User: The target is S-protein homolog 13 (SPH13) from Arabidopsis thaliana.

Target sequence: GRLELKNEISGVASVRKAKLAVRCWSNEDDLGWNMLKPKQSRIWKFTTMNMWPFQKTEFRCQFRSGFGTTNEDVVTVFSVKDGFRKQCGVGGDECFWVAKRDGFYLRRIVKDGGGDSRKKYVDVLKSKWVWKW

Starting nanobody: QVQLQESGGGLVQAGGSLRLSCAASGFTFQMYLMGWYRQAPGKEREFVAAISVNDHTYYADSVKGRFTISRDNAKNTVYLQMNSLKPEDTAVYYCATIDFDFEDYEFKFDHWGQGTQVTVSS

Predicted complex (target, then binder):
């Protein structure tokens, strides 16, 4: 599997406002808070096929931007559960998330192989930036 | 230079209403989280309300249902409509920017005005 998280926050007056703080974890790893600069990505590659010991089944993240947080404080960004994997697009083995100025989006690749230089995707809004206590 | 100027405070009887205004300048107002906090004499600052850049609102439990925060990006102004005022609402009310601190990974009040006094008599 592959999980990509990209910071595409742009059109802001200050580099500080374009930064994204993320804290992601799985059942086995907690990486703590990290900062993504504009246009930076964080990529995880992993296998879901190992039977023993149990492989990673979920990745969850918290997001903090200069505009606030996601509506759900903890967002599942990858899961082996069938209902979740279908949301990430064809195959369900790769999930791509994008932070923008107005909110947090799931990027679904909807057309593969119509010339590799011209991938098509749809960005689906998952949460506007909000502020929660 | 970030500048915030509160107005609209005063003396009001319990059960009354006030509308606070906060005029902002020196920054790109529509890109900032804005909030109100209050401080009564001898007490610590108390969060009151916040509004995001996408107009999502958040309230302290003590004011939910009575206070309404709003913003007007064309006027660079944030408002606090205060209804059903109680004597315990007596405080200096401060308008503030709320920003994320990438060193502590916490939201903090960053810039604030001089405040406006609200006094609620019984």
């Amino acid at each position: 599997g592959r999980l990509e998280l990209k910071n595409e926050i742009s059109g802001v007056a200050s580099v500080r406002k374009a930064k994204l703080a993320v804290r992601c974890w799985s059942n086995e790893d907690d990486l703590g808070w990290n900062m993504l600069k504009p246009k930076q990505s964080r990529i995880w590659k992993f296998t879901t096929m190992n039977m023993w010991p149990f492989q990673k089944t979920e990745f969850r993240c918290q997001f903090r931007s200069g505009f606030g947080t996601t509506n759900e404080d903890v967002v599942t960004v990858f899961s082996v559960k069938d209902g979740f994997r279908k949301q990430c697009g064809v195959g369900g083995d790769e999930c791509f998330w994008v932070a923008k100025r107005d909110g947090f989006y799931l990027r679904r690749i909807v057309k593969d192989g119509g010339g590799d230089s011209r991938k098509k995707y749809v960005d689906v809004l998952k949460s506007k930036w909000v502020w929660k206590w | 230079q970030v500048q915030l100027q509160e107005s609209g405070g005063g003396l009001v009887q319990a059960g009354g209403s006030l509308r606070l205004s906060c005029a902002a300048s020196g920054f790109t107002f529509q890109m900032y989280l804005m909030g109100w906090y209050r401080q009564a004499p001898g007490k610590e600052r108390e969060f009151v309300a916040a509004i995001s850049v996408n107009d999502h609102t958040y309230y302290a439990d003590s004011v939910k249902g009575r206070f309404t925060i709003s913003r007007d990006n064309a006027k660079n102004t944030v408002y606090l409509q205060m209804n059903s005022l109680k004597p315990e609402d007596t405080a200096v009310y401060y308008c503030a920017t709320i920003d994320f601190d990438f060193e502590d990974y916490e939201f903090k009040f960053d810039h604030w005005g001089q405040g406006t006094q609200v006094t609620v008599s019984s």

Reply: All structures and effects on binding here are a prediction model's plausible guesses, not measurements.

User: Numbering each chain sequentially, what does Met31Val in the binder's CDR1 do?

Reply: The starting nanobody has no reliable placement on the target, so Met31 has no assignable partners. The mutant is expected to be a weaker binder, with some doubt. Its placement is also uncertain, and the start remains the current lead.

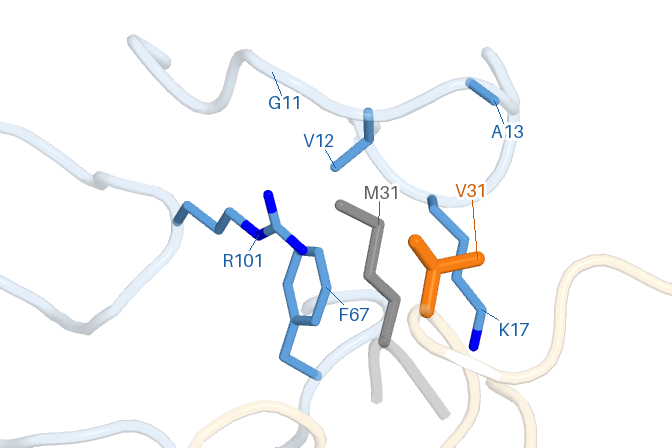
Met31Val near target Val12, Ala13, Lys17 and Phe67, with the old side chain gray, the new one orange and target residues blue. These views use one predicted model apiece and draw its polar contacts as dashes; some don't hold up in repeat predictions, and the text doesn't count them.

User: What about Tyr58Phe in CDR2?

Reply: Tyr58's contacts are likewise unknown. Removing its hydroxyl is predicted to be probably damaging. There is no dependable complex to explain why, and tyrosine stays.

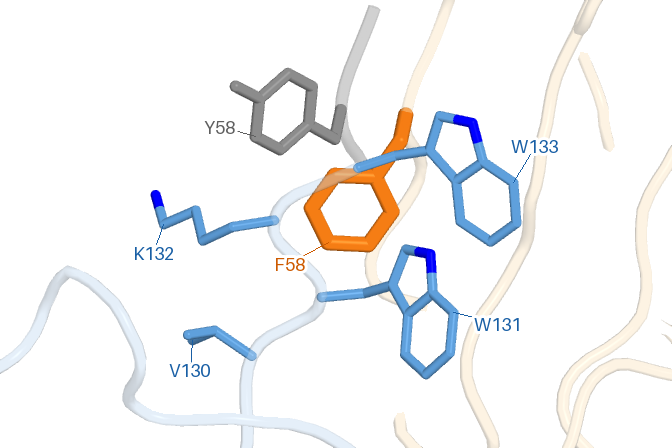
Tyr58Phe beside target Val130, Trp131, Lys132 and Trp133.

User: And Val53Asn/Asn54Arg, in the same loop?

Reply: Neither original residue has defined partners. The pair is predicted to be tolerated, with no real change. The binding mode stays unresolved, and neither substitution is kept.

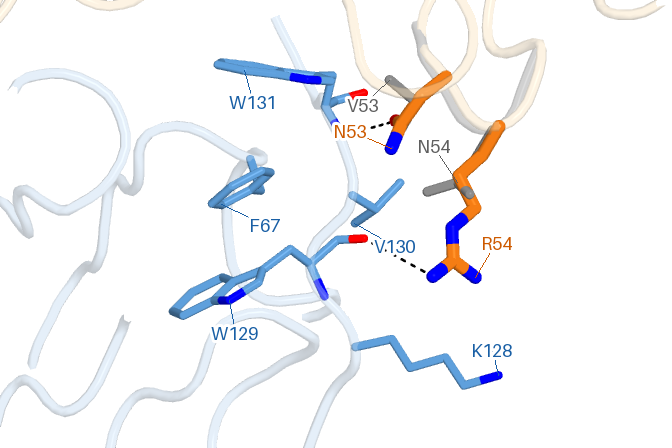
Val53Asn/Asn54Arg near target Phe67 and Lys128 through Trp131, with the old binder laid onto the new pose.

User: How does Val53Thr/Tyr105Phe, spanning CDR2 and CDR3, fare?

Reply: Again, the old residues cannot be placed. This mutant is expected to be a far stronger binder and becomes the current lead. A defined complex appears, with binder Thr53 against target Phe67 and binder Phe105 against target Ala21 and Trp33. Threonine keeps valine's branched shape while adding a hydroxyl, and phenylalanine may suit its nonpolar neighbors better than tyrosine, but neither substitution can be credited alone.

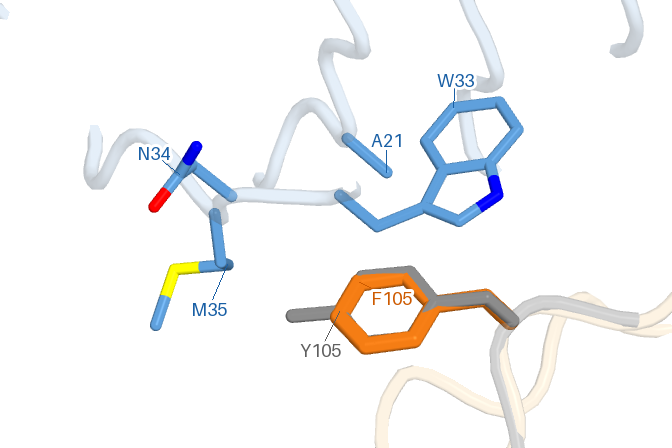
Tyr105Phe with target Ala21, Trp33, Asn34 and Met35.

User: What happens with His56Met in CDR2?

Reply: His56 rests against target Val130. Replacing it is predicted to be highly damaging, so histidine stays. The nanobody no longer settles into a clear position, suggesting that a flexible, nonpolar chain cannot stand in for the flat, polar ring.

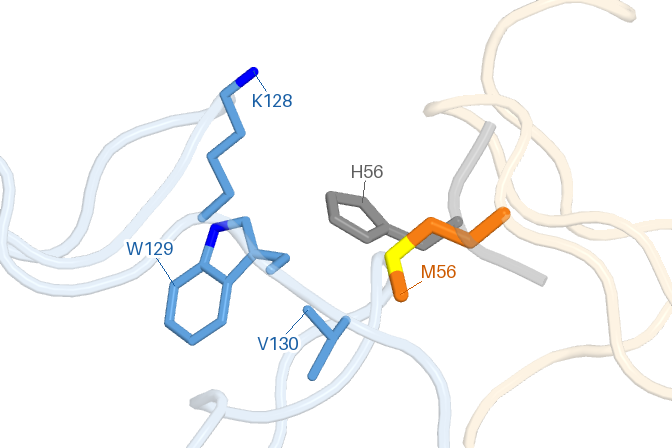
His56Met beside target Lys128, Trp129 and Val130.

User: And Ile98Asn in CDR3?

Reply: Ile98 touches target Trp131. The mutant is expected to be a much weaker binder than the current lead and is dropped. Its placement becomes unreliable, plausibly because a polar amide makes a poor partner for the tryptophan's broad hydrophobic surface.

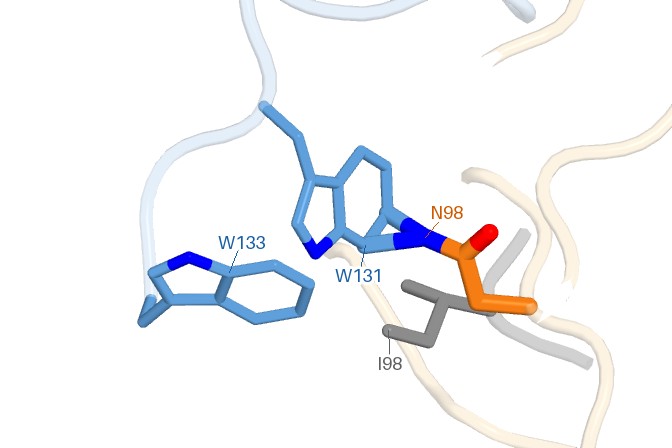
Ile98Asn with target Trp131 and Trp133.

User: What does Phe107Leu in CDR3 do?

Reply: Phe107 sits among target Arg64, Gly68, Thr69 and Trp131. Leucine is predicted to be severely damaging and is not adopted. No trustworthy complex remains. Although hydrophobic, leucine probably lacks the reach and flat face needed to span these neighbors.

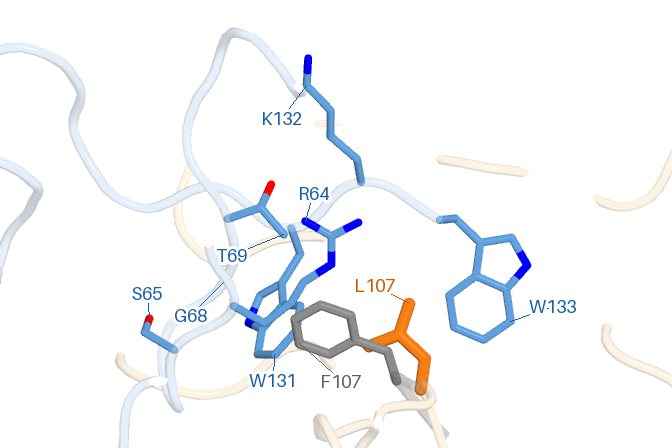
Phe107Leu among target Arg64, Gly68, Thr69 and Trp131.

User: How about Phe100Thr, also in CDR3?

Reply: Phe100 lies against target Ala21 and Arg64. A far weaker binder is expected, leaving the current lead unchanged. The binding mode again becomes uncertain. Threonine is presumably too short to replace a ring that can cover an alanine methyl and lie alongside an arginine.

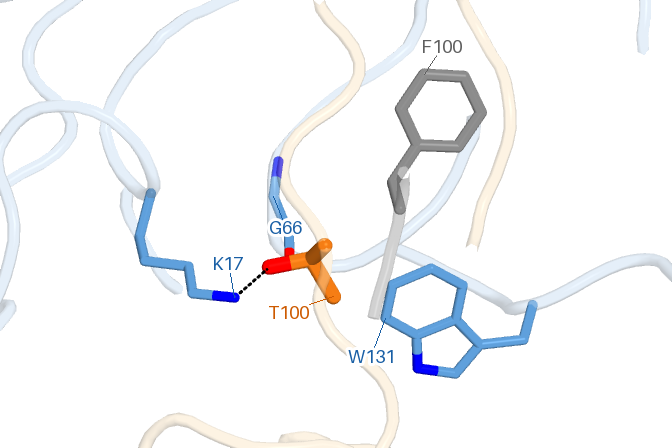
Phe100Thr with target Lys17, Gly66 and Trp131, with the old binder laid onto the new pose.

User: What about Leu33Ile/Phe107Tyr, in CDR1 and CDR3?

Reply: Binder Leu33 touches target Phe67 and Trp131, while binder Phe107 meets target Arg64, Gly68, Thr69 and Trp131. The pair is predicted to be advantageous, and both substitutions join the current lead. The new residues retain those partners, and Tyr107 adds hydrogen bonds to the target backbone at Ser65 and Gly68. Keeping the ring while anchoring it through a hydroxyl is a plausible explanation, though Ile33's share cannot be separated.

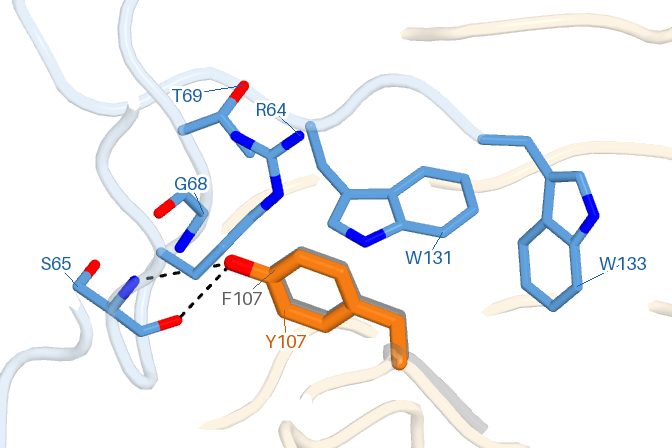
Phe107Tyr among target Arg64, Ser65, Gly68, Thr69 and Trp131.

User: How does Met31His in CDR1 compare?

Reply: In the current lead, Met31 touches target Val12 and Ala13, and its backbone hydrogen-bonds to target Lys17. Histidine is predicted to be tolerated without a clear gain, so methionine stays. His31 keeps the Val12 and Lys17 interactions, reaches target Phe67 and hydrogen-bonds to the Ala13 backbone. These additions may merely offset the lost methionine packing.

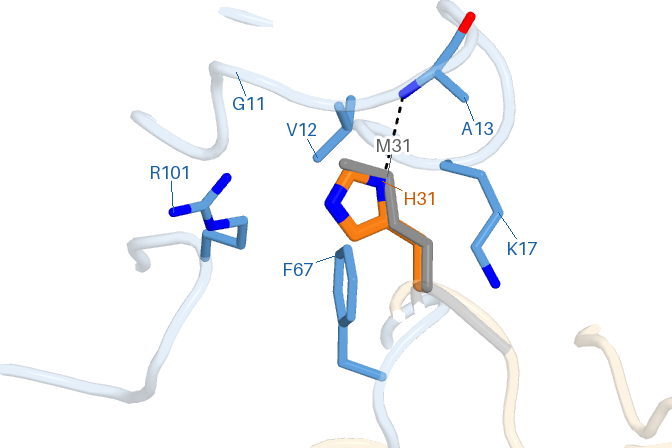
Met31His near target Val12, Ala13, Lys17, Phe67 and Arg101.

User: And Met31Asp?

Reply: This replaces the same methionine, beside target Val12, Ala13 and Lys17. The mutant is expected to be a much stronger binder and takes over as the current lead. Asp31 keeps the backbone bond to Lys17, hydrogen-bonds to the Ala13 backbone, touches target Phe67 and forms a salt bridge with target Arg101. Nearby, binder Thr28 now meets Ala13, and binder Gln30 gains a backbone hydrogen bond to Arg101. The negative charge is the likely reason, since histidine makes similar contacts without the salt bridge and brings no predicted gain.

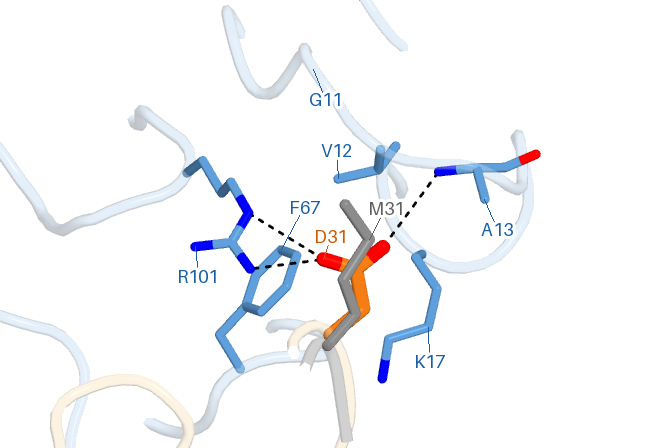
Met31Asp near target Val12, Ala13, Lys17, Phe67 and Arg101.

User: What does Phe105Ile in CDR3 do?

Reply: Phe105 leans on target Ala21 and Trp33. The substitution is predicted to be tolerated, leaving binding about level, and is not carried forward. Ile105 retains only Trp33. Elsewhere, binder His56 picks up target Lys128, while binder Asp31 loses target Phe67. An aromatic ring appears dispensable here if a hydrophobic side chain still meets Trp33.

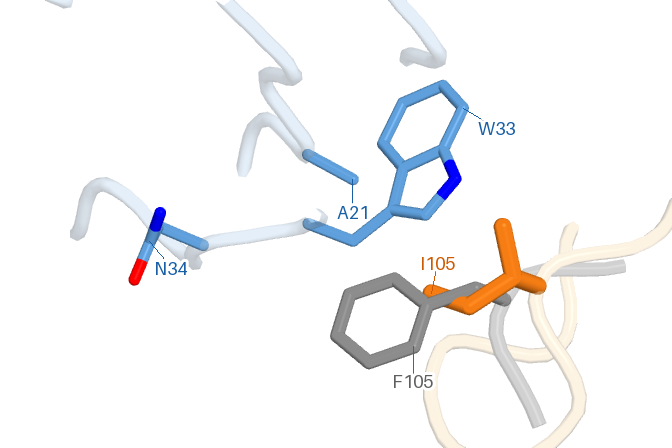
Phe105Ile beside target Ala21, Trp33 and Asn34.

User: And Phe105Trp?

Reply: The starting contacts are again target Ala21 and Trp33. This mutant is expected to be neither a stronger nor a weaker binder, so phenylalanine remains. Trp105 keeps both partners and adds target Asn34, and binder Ile98 reaches target Trp133. However, binder Thr28 and Asp31 lose their packing against target Ala13 and Phe67, respectively. The position seems to accommodate extra bulk without rewarding it.

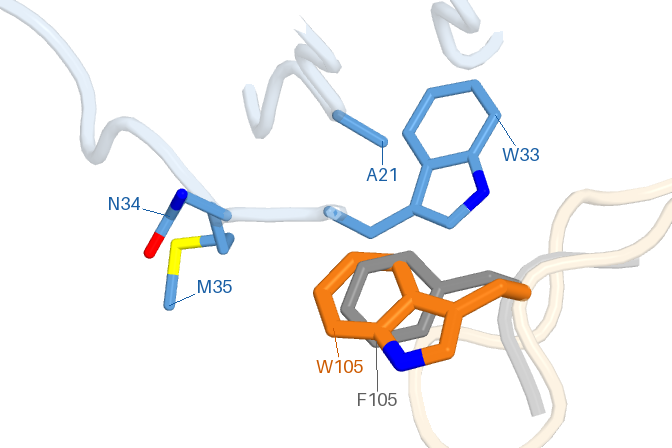
Phe105Trp beside target Ala21, Trp33, Asn34 and Met35.

User: How does Asp31Met/Ser52Phe, in CDR1 and CDR2, fare?

Reply: Asp31 pairs with target Arg101 and also engages Ala13, Lys17 and Phe67. Binder Ser52 only grazes target Phe67, Trp129 and Trp131. Together the substitutions are predicted to be very damaging, and neither is kept. The nanobody can no longer be placed reliably. Losing the salt bridge probably hurts, but earlier Met31 designs do form a defined complex, so crowding by Phe52 may contribute too. No mutant tests that substitution alone.

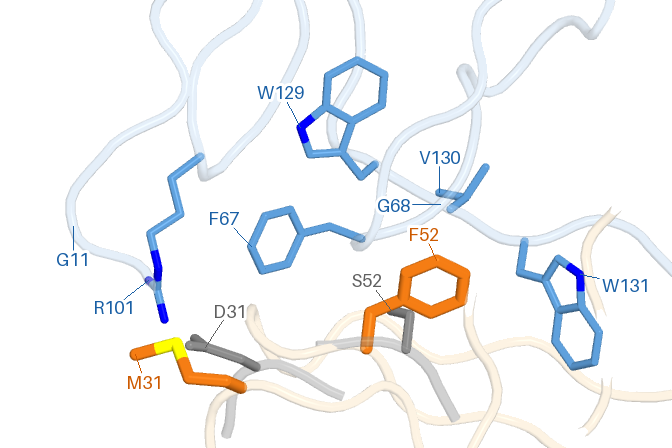
Asp31Met/Ser52Phe with target Phe67, Arg101, Trp129 and Trp131.

User: Which design comes out best overall?

Reply: The one carrying Met31Asp/Leu33Ile/Val53Thr/Tyr105Phe/Phe107Tyr, which is expected to be a far stronger binder than the start and has a confidently modelled interface.

Its sequence: QVQLQESGGGLVQAGGSLRLSCAASGFTFQDYIMGWYRQAPGKEREFVAAISTNDHTYYADSVKGRFTISRDNAKNTVYLQMNSLKPEDTAVYYCATIDFDFEDFEYKFDHWGQGTQVTVSS

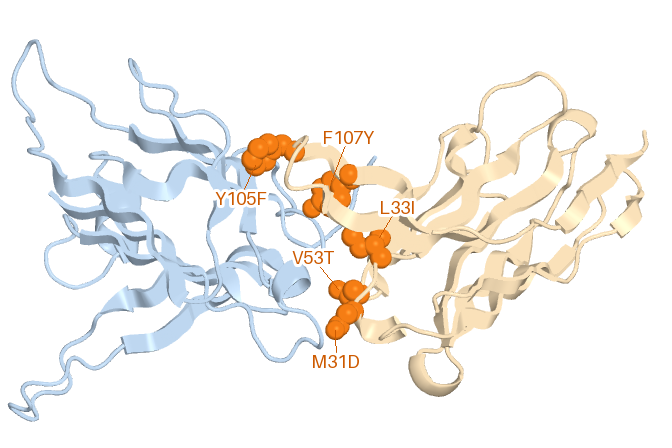
The whole final complex, with the target pale blue, the binder pale orange and side chains that differ from the start as orange spheres.

User: What does this target want from a binder?

Reply: The predictions favor hydrophobic cover for target Phe67, Trp131 and Trp133, supplied by binder residues including Ile33, Phe47, Thr53, Tyr58, Ile98 and Phe109. Beside target Arg64, they favor aromatic rings at binder positions 100 and 107, where Tyr107 can also bond to the target backbone. Binder position 56 prefers histidine to methionine, whereas position 105 accepts phenylalanine, isoleucine or tryptophan against target Trp33.

The target's basic residues appear to suit acidic partners: binder Asp31 pairs with Arg101, and binder Asp99, never varied here, pairs with Arg16 and Lys17. The predictions argue against giving up the charge at binder position 31, putting a polar residue at 98 or trading the rings at 100 and 107 for smaller side chains, and more tentatively against adding bulk at 52.